# Mutating a minibinder against a bacterial ribonuclease E/G domain protein

The starting design is a 92-residue helical minibinder that lays its first and third helices against a largely helical face of its target, a bacterial RNA-binding protein AU-1/ribonuclease E/G domain-containing protein.

Target: MLEADSPHRLAWREWTTEATITRRKGCLDQEGIMDLVEYIKLPKVDTGMGFYFVEKTHALTAVDVNTGADTSMSAALKANIAMAKSLPRQLRLRGIGGQVIIDPAPMPKKDRRLLESVLKGAFRQDPVQTQILGWTALGLIELQRARTRAPLNL

Starting design: SKKELTQAALILALLIIYLAKAFGPGIKEENSEELISKEELKEIFSSEEKIRAMIRGMSQSMIKALQTDDFEKVKDLYNISIKIRKYIKENN

Co-folded model of the target and the binder:
């Protein structure tokens, strides 16, 4: 369920009421509004410094970061930082909670502390509570995130 | 019918408001007279073809803005959607 102070709450109530009325007419599908709904399920996020994929599975959500054409270590750090800054927004948009596993673009271990710091800063600003559990033995980052109501399901 | 398309436009506006608040919880209503005027809204809602074009255009603009992380465009679409919602409620 959406939190009482969530910016989603008022819009969600209005959406549900109007969607019931429109569902009788089938109009949403015919006019391309459902294209917008389907978009929020697409995994790819372009950041300008690379891109990442957000893919929900039955058990967890996977985040896979890519540099694009430039595979250098500096490009990897930039891609990972851009992901970290935008990830809370994308998780909110998609209604994602529970376990989240991040596979960053390969970067030197010395940069891990910077990436963690940017992640912590970004999630501190997020109204949905997220705990950063740290790095796994395989070099992945583990998050535990509060669950909200199911996302828009049409 | 024009009644059905007006309802579709309202649903789209509410959906954009919902998604924009999820995207940026701090987004607030701002003056949007430069984005779209009442005269432009009256012209759009006078024609099924124009309502349909607006629905498609706004849907695609929002998809692009969300896909490219364009905060300013999401904010613009949010404010346009607020104005469309107000227009529809005032004229029904």
């Amino acid at each position: 369920m959406l939190e009482a102070d969530s910016p989603h709450r008022l819009a969600w109530r209005e959406w549900t009421t109007e969607a019931t009325i429109t569902r009788r007419k089938g109009c949403l599908d015919q006019e391309g509004i459902m294209d917008l709904v389907e978009y929020i399920k697409l995994p790819k996020v372009d950041t300008g410094m690379g891109f990442y994929f957000v893919e929900k599975t039955h058990a967890l959500t996977a985040v896979d970061v890519n540099t694009g054409a430039d595979t250098s270590m500096s490009a990897a750090l930039k891609a990972n930082i851009a992901m970290a800054k935008s990830l809370p927004r994308q998780l909110r948009l998609r209604g994602i909670g529970g376990q989240v596993i991040i596979d960053p673009a390969p970067m030197p271990k010395k940069d891990r502390r910077l990436l963690e710091s940017v992640l912590k800063g970004a999630f501190r600003q997020d109204p949905v509570q997220t705990q950063i559990l740290g790095w796994t033995a395989l070099g992945l980052i583990e998050l535990q995130r509060a669950r909200t109501r199911a996302p828009l399901n049409l | 019918s024009k009644k059905e398309l007006t309802q579709a436009a309202l649903i789209l506006a509410l959906l954009i408001i919902y998604l924009a608040k999820a995207f940026g919880p701090g987004i607030k209503e701002e003056n949007s007279e430069e984005l779209i005027s009442k005269e432009e809204l009256k012209e759009i809602f006078s024609s099924e073809e124009k309502i349909r074009a607006m629905i498609r255009g706004m849907s695609q603009s929002m998809i692009k803005a969300l896909q490219t992380d364009d905060f300013e465009k999401v904010k613009d679409l949010y404010n346009i959607s607020i104005k469309i919602r107000k227009y529809i409620k005032e004229n029904n």

All structures and outcomes here are computed predictions about the interface, not measurements. Each mutant is made from and compared with the working design, the best so far. Residues are the binder's unless marked as the target's.

## Mutant 1

L12, in helix 1, rests against target I33. What does L12→E do?

Result: Predicted affinity drops sharply, and no reliable pose emerges. Burying a carboxylate against isoleucine probably costs water contacts that nothing replaces.

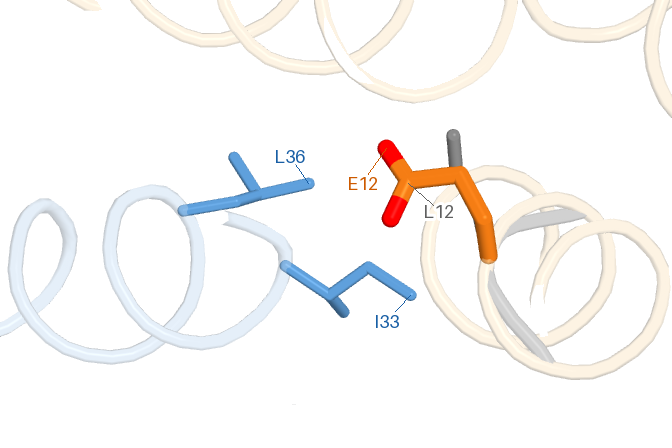
L12→E near target I33 and L36, with old side chains gray, new ones orange and target residues blue. Only one of the repeated predictions is pictured each time, with dashes for its possible hydrogen bonds; the text counts only contacts that most of the models share.

## Mutant 2

In helix 1, I11 touches target E18 and L28, Y18 meets target H8, A11 and W12, and A22 makes a backbone hydrogen bond to target R92. How do I11→V, Y18→K and A22→R fare together?

Result: They are predicted to impair binding severely, leaving the pose uncertain. Lost packing or charge repulsion near target R92 could each contribute.

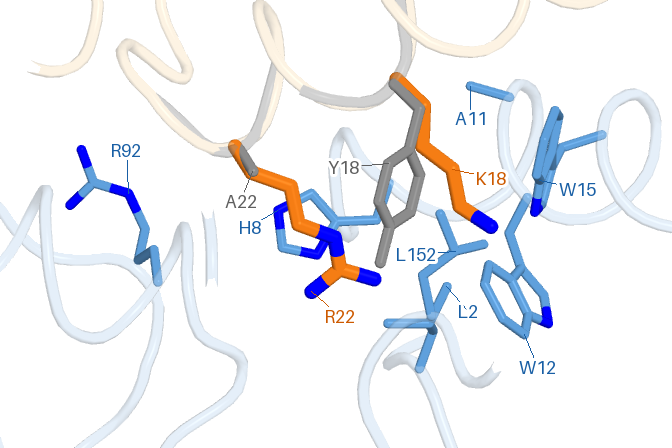
A22→R and Y18→K with target H8, W12 and R92.

## Mutant 3

In helix 1, E4 and A8 graze target C27, and A8 also target I33; L66, in helix 3, contacts target Y39 and L93. What follows from E4→G, A8→G and L66→P?

Result: The complex is predicted to be greatly destabilized, with no dependable pose. Glycine loosens helices and proline interrupts their hydrogen bonding, so any of these could contribute.

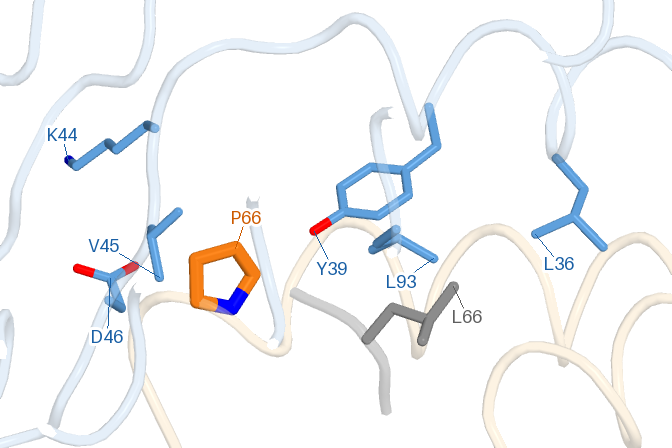
L66→P beside target Y39 and L93.

## Mutant 4

A8 lies at the contact's edge, L14 meets target E14 and E18, and L19 sits against target L36, I40 and L93. What about A8→M, L14→F and L19→I?

Result: Predicted affinity is about unchanged, although the pose differs. M8 reaches target Q30, F14 finds no lasting partner, and I19 retains target L36 and I40. Gains and losses may offset each other.

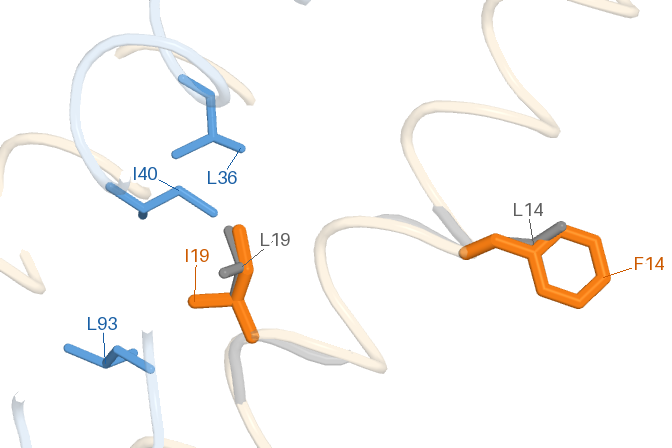
L19→I and L14→F with target L36, I40 and L93.

## Mutant 5

L15 lies against target W15 and L36. F23, ending helix 1, touches target R89 and hydrogen-bonds through the backbone to target R92; loop residue P25 meets target R92 and P127. How do L15→I, F23→Y and P25→I compare?

Result: The mutant is predicted to bind about equally well. I15 keeps both partners, Y23 adds a hydrogen bond to target R89, and I25 loses contact. Similar side chains at 15 and 23 probably preserve the packing.

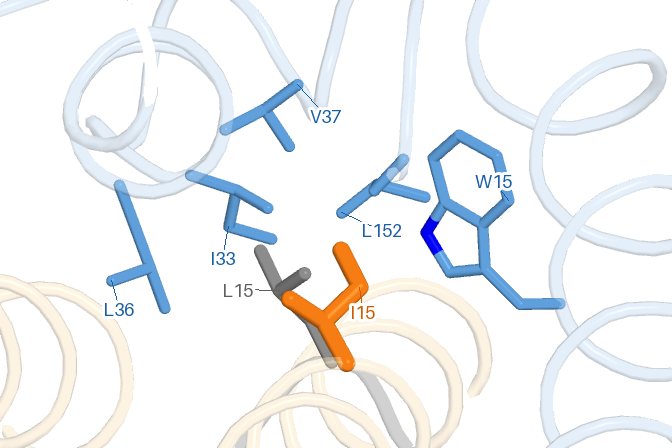
L15→I among target W15, I33 and L36.

## Mutant 6

I16, in helix 1, brushes target L36. In helix 3, S59 skims target G32, I33 and L36, and Q67 leans on target Y39. What do I16→M, S59→I and Q67→L do?

Result: Binding is predicted to be far worse, and the pose is unresolved. Isoleucine may crowd position 59, though the mutations cannot be separated.

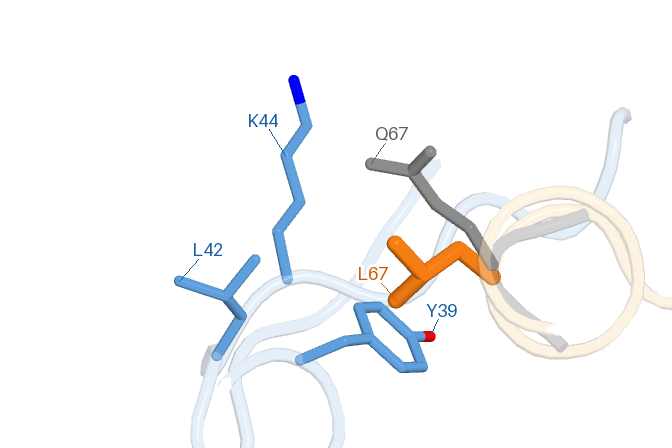
Q67→L near target Y39, L42 and K44.

## Mutant 7

L14 lies against target E14 and E18. What happens with L14→A alone?

Result: Predicted affinity holds roughly steady. A14 touches target W15, while I55 picks up target E31. Leucine presumably gains little from acidic neighbors.

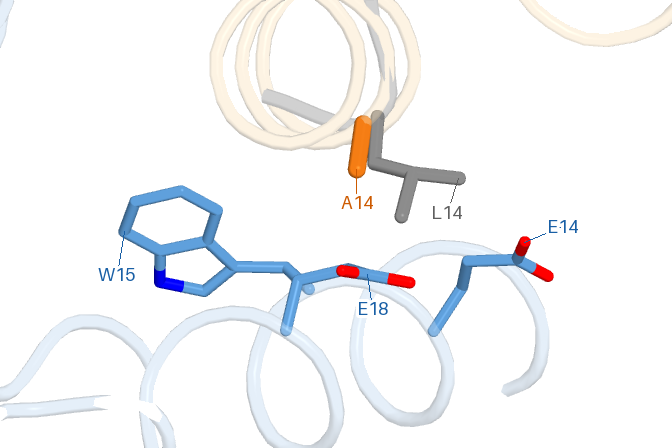
L14→A with target E14, W15 and E18.

## Mutant 8

Y18 meets target H8, A11 and W12, A22 bonds to target R92, and S46, in helix 2, has no regular partner. What comes of Y18→K, A22→L and S46→A?

Result: The mutant is predicted to bind worse. The pose shifts: K18 and L22 reach target P151, helix 2 meets target W12, and L15 leaves target W15. Both mutants carrying Y18→K lose ground, suggesting the ring matters, but neither isolates it.

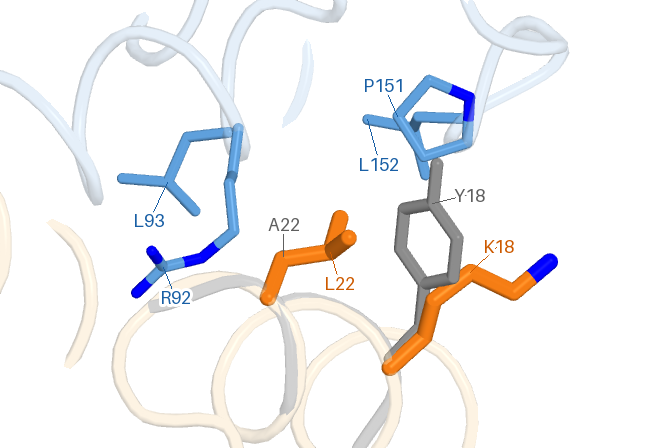
A22→L and Y18→K with target R92, L93 and P151.

## Mutant 9

L66 nestles against target Y39 and L93. What is the effect of L66→E?

Result: This mutation is predicted to destabilize the complex severely, and no convincing pose remains. The site apparently needs nonpolar packing, even with target R89 nearby to attract an acid.

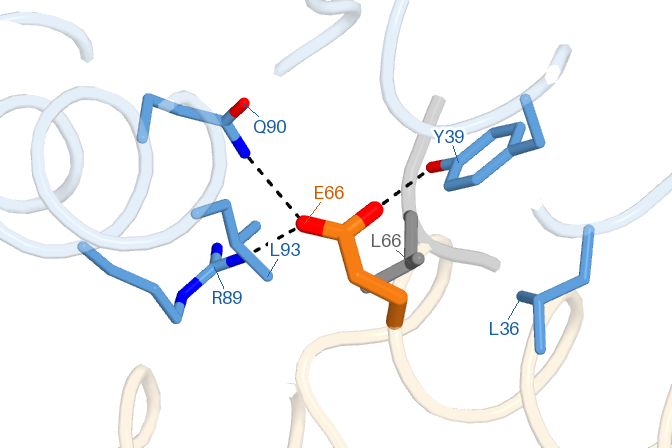
L66→E near target Y39, R89 and L93.

## Mutant 10

S59 lightly touches target G32, I33 and L36. How does S59→D fare?

Result: Predicted affinity falls steeply, without a trustworthy pose. The helices probably approach too closely here for a larger or charged group, which also fits mutant 6.

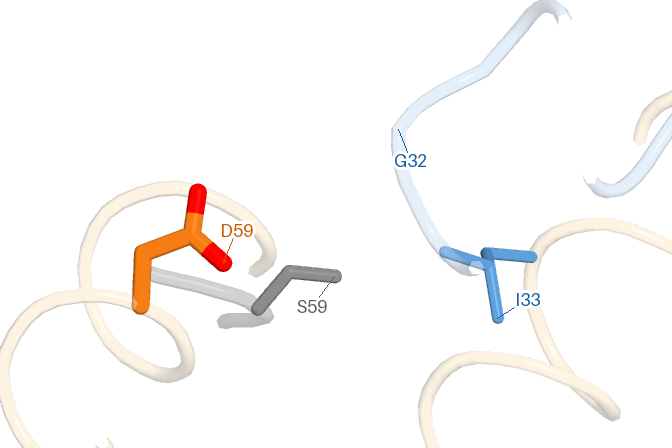
S59→D facing target G32 and I33.

## Mutant 11

I11 contacts target E18 and L28, A22 target R92, and L66 target Y39 and L93. What do I11→W, A22→S and L66→R produce?

Result: Together they are predicted to impair binding greatly, with no settled pose. Charge at 66 is again suspect, although tryptophan may also crowd position 11.

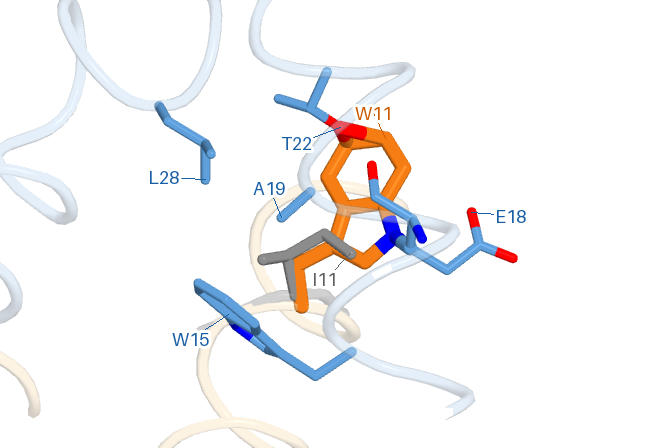
I11→W with target W15, E18 and L28.

## Mutant 12

A53, in helix 3, makes no sustained target contact. What does A53→G do?

Result: It is predicted to improve binding, and this mutant becomes the working design. G53 also touches no target residue. I55 gains target E31, but did so in mutant 7 without benefit, so the contacts leave the gain unexplained.

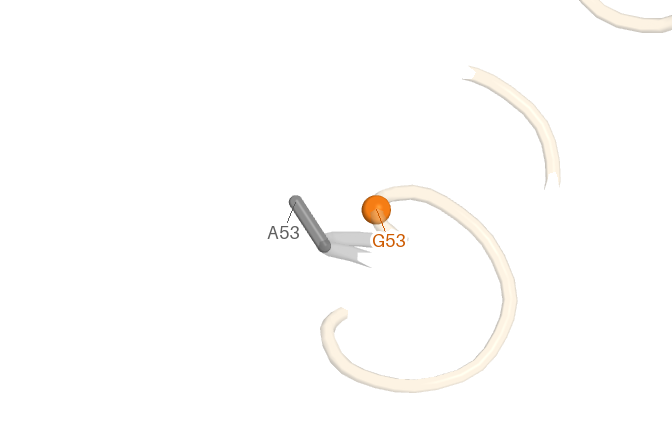
A53→G, with no target residue close enough to draw.

## Mutant 13

E4 now rests on target C27, loop residue G24 grazes target R92, and E40, in helix 2, has no stable partner. What about E4→S, G24→M and E40→D?

Result: Predicted affinity increases, and all three are carried forward. None contacts the target steadily. Elsewhere, R56 forms a salt bridge with target E31, Q60 hydrogen-bonds to target D35, and I11 trades target L28 for W15, while L66 loses target Y39. The benefit is probably indirect and cannot be assigned to one mutation.

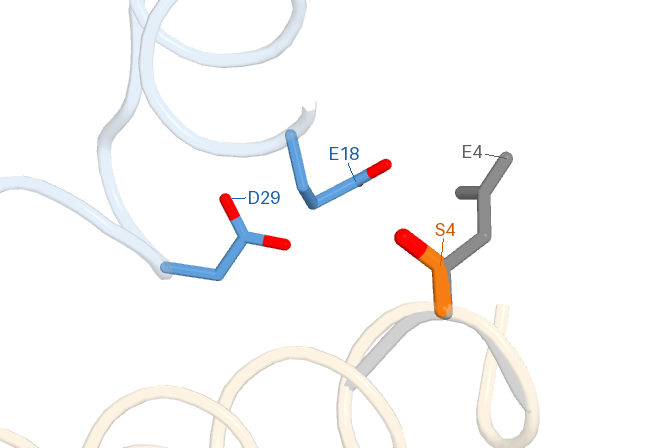
E4→S with target E18 and D29.

## Mutant 14

A8 brushes target D29 and I33; E33, in a loop, and R85, in helix 4, now lack steady target contacts. How do A8→S, E33→D and R85→G fare?

Result: The mutant is predicted to bind much worse. S8 and D33 make only glancing contacts. The pose shifts toward target W12, pulling I11 and L15 off target W15 and I55 off target I33, which probably weakens the nonpolar core.

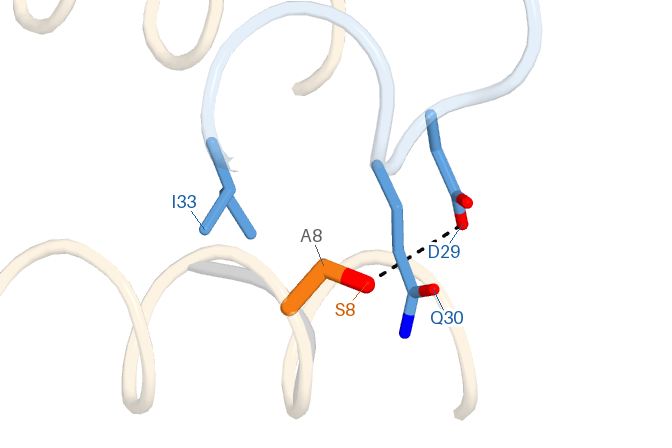
A8→S near target D29, Q30 and I33.

## Mutant 15

R85 has no persistent target partner. What does R85→G do by itself?

Result: Predicted affinity decreases, though less than in mutant 14. G85 remains out of contact, yet a similar shift breaks the same packing against target W15 and I33. Glycine may loosen helix 4 and alter how the binder sits.

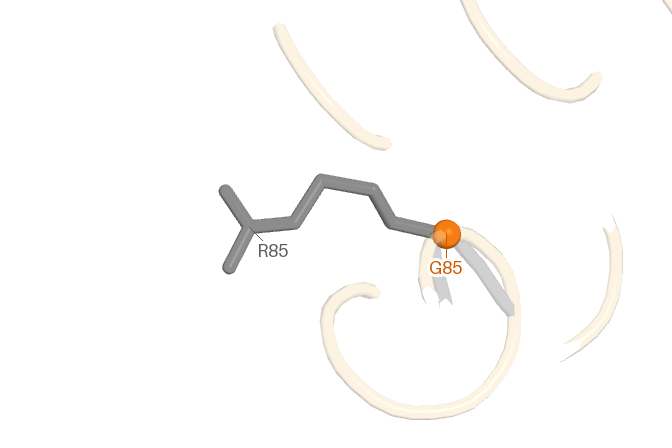
R85→G, with no target residue within drawing range.

## What the target wants

The best design is mutant 13, carrying E4→S, G24→M, E40→D and A53→G. It is predicted to bind far better than the start, with a confidently modelled interface.

Final design: SKKSLTQAALILALLIIYLAKAFMPGIKEENSEELISKEDLKEIFSSEEKIRGMIRGMSQSMIKALQTDDFEKVKDLYNISIKIRKYIKENN

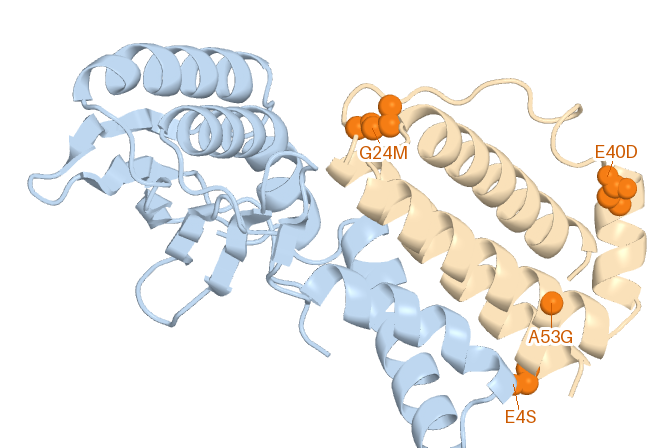
The final complex, target pale blue and binder pale orange, with mutated side chains as orange spheres.

The predictions favor a nonpolar core: I11 and L15 against target W15, L12 and I55 against target I33, L19, M62 and I63 around target L36, and L66 against target L93. Position 59 seems to need a small, uncharged side chain; its serine hydrogen-bonds to the backbone of target G32.

Around that core, the favored design keeps aromatic rings at 18 and 23, facing target H8 and R89, and backbone hydrogen bonds from 22 and 23 to target R92. Polar pairs join R56 to target E31, Q60 to target D35, and D69 to target R89, though none is tested alone. Position 14 tolerates alanine.

The predictions argue against acids at 12, 59 and 66 and glycine at 85. Less certainly, they disfavor lysine at 18, bulk at 59, and proline or arginine at 66.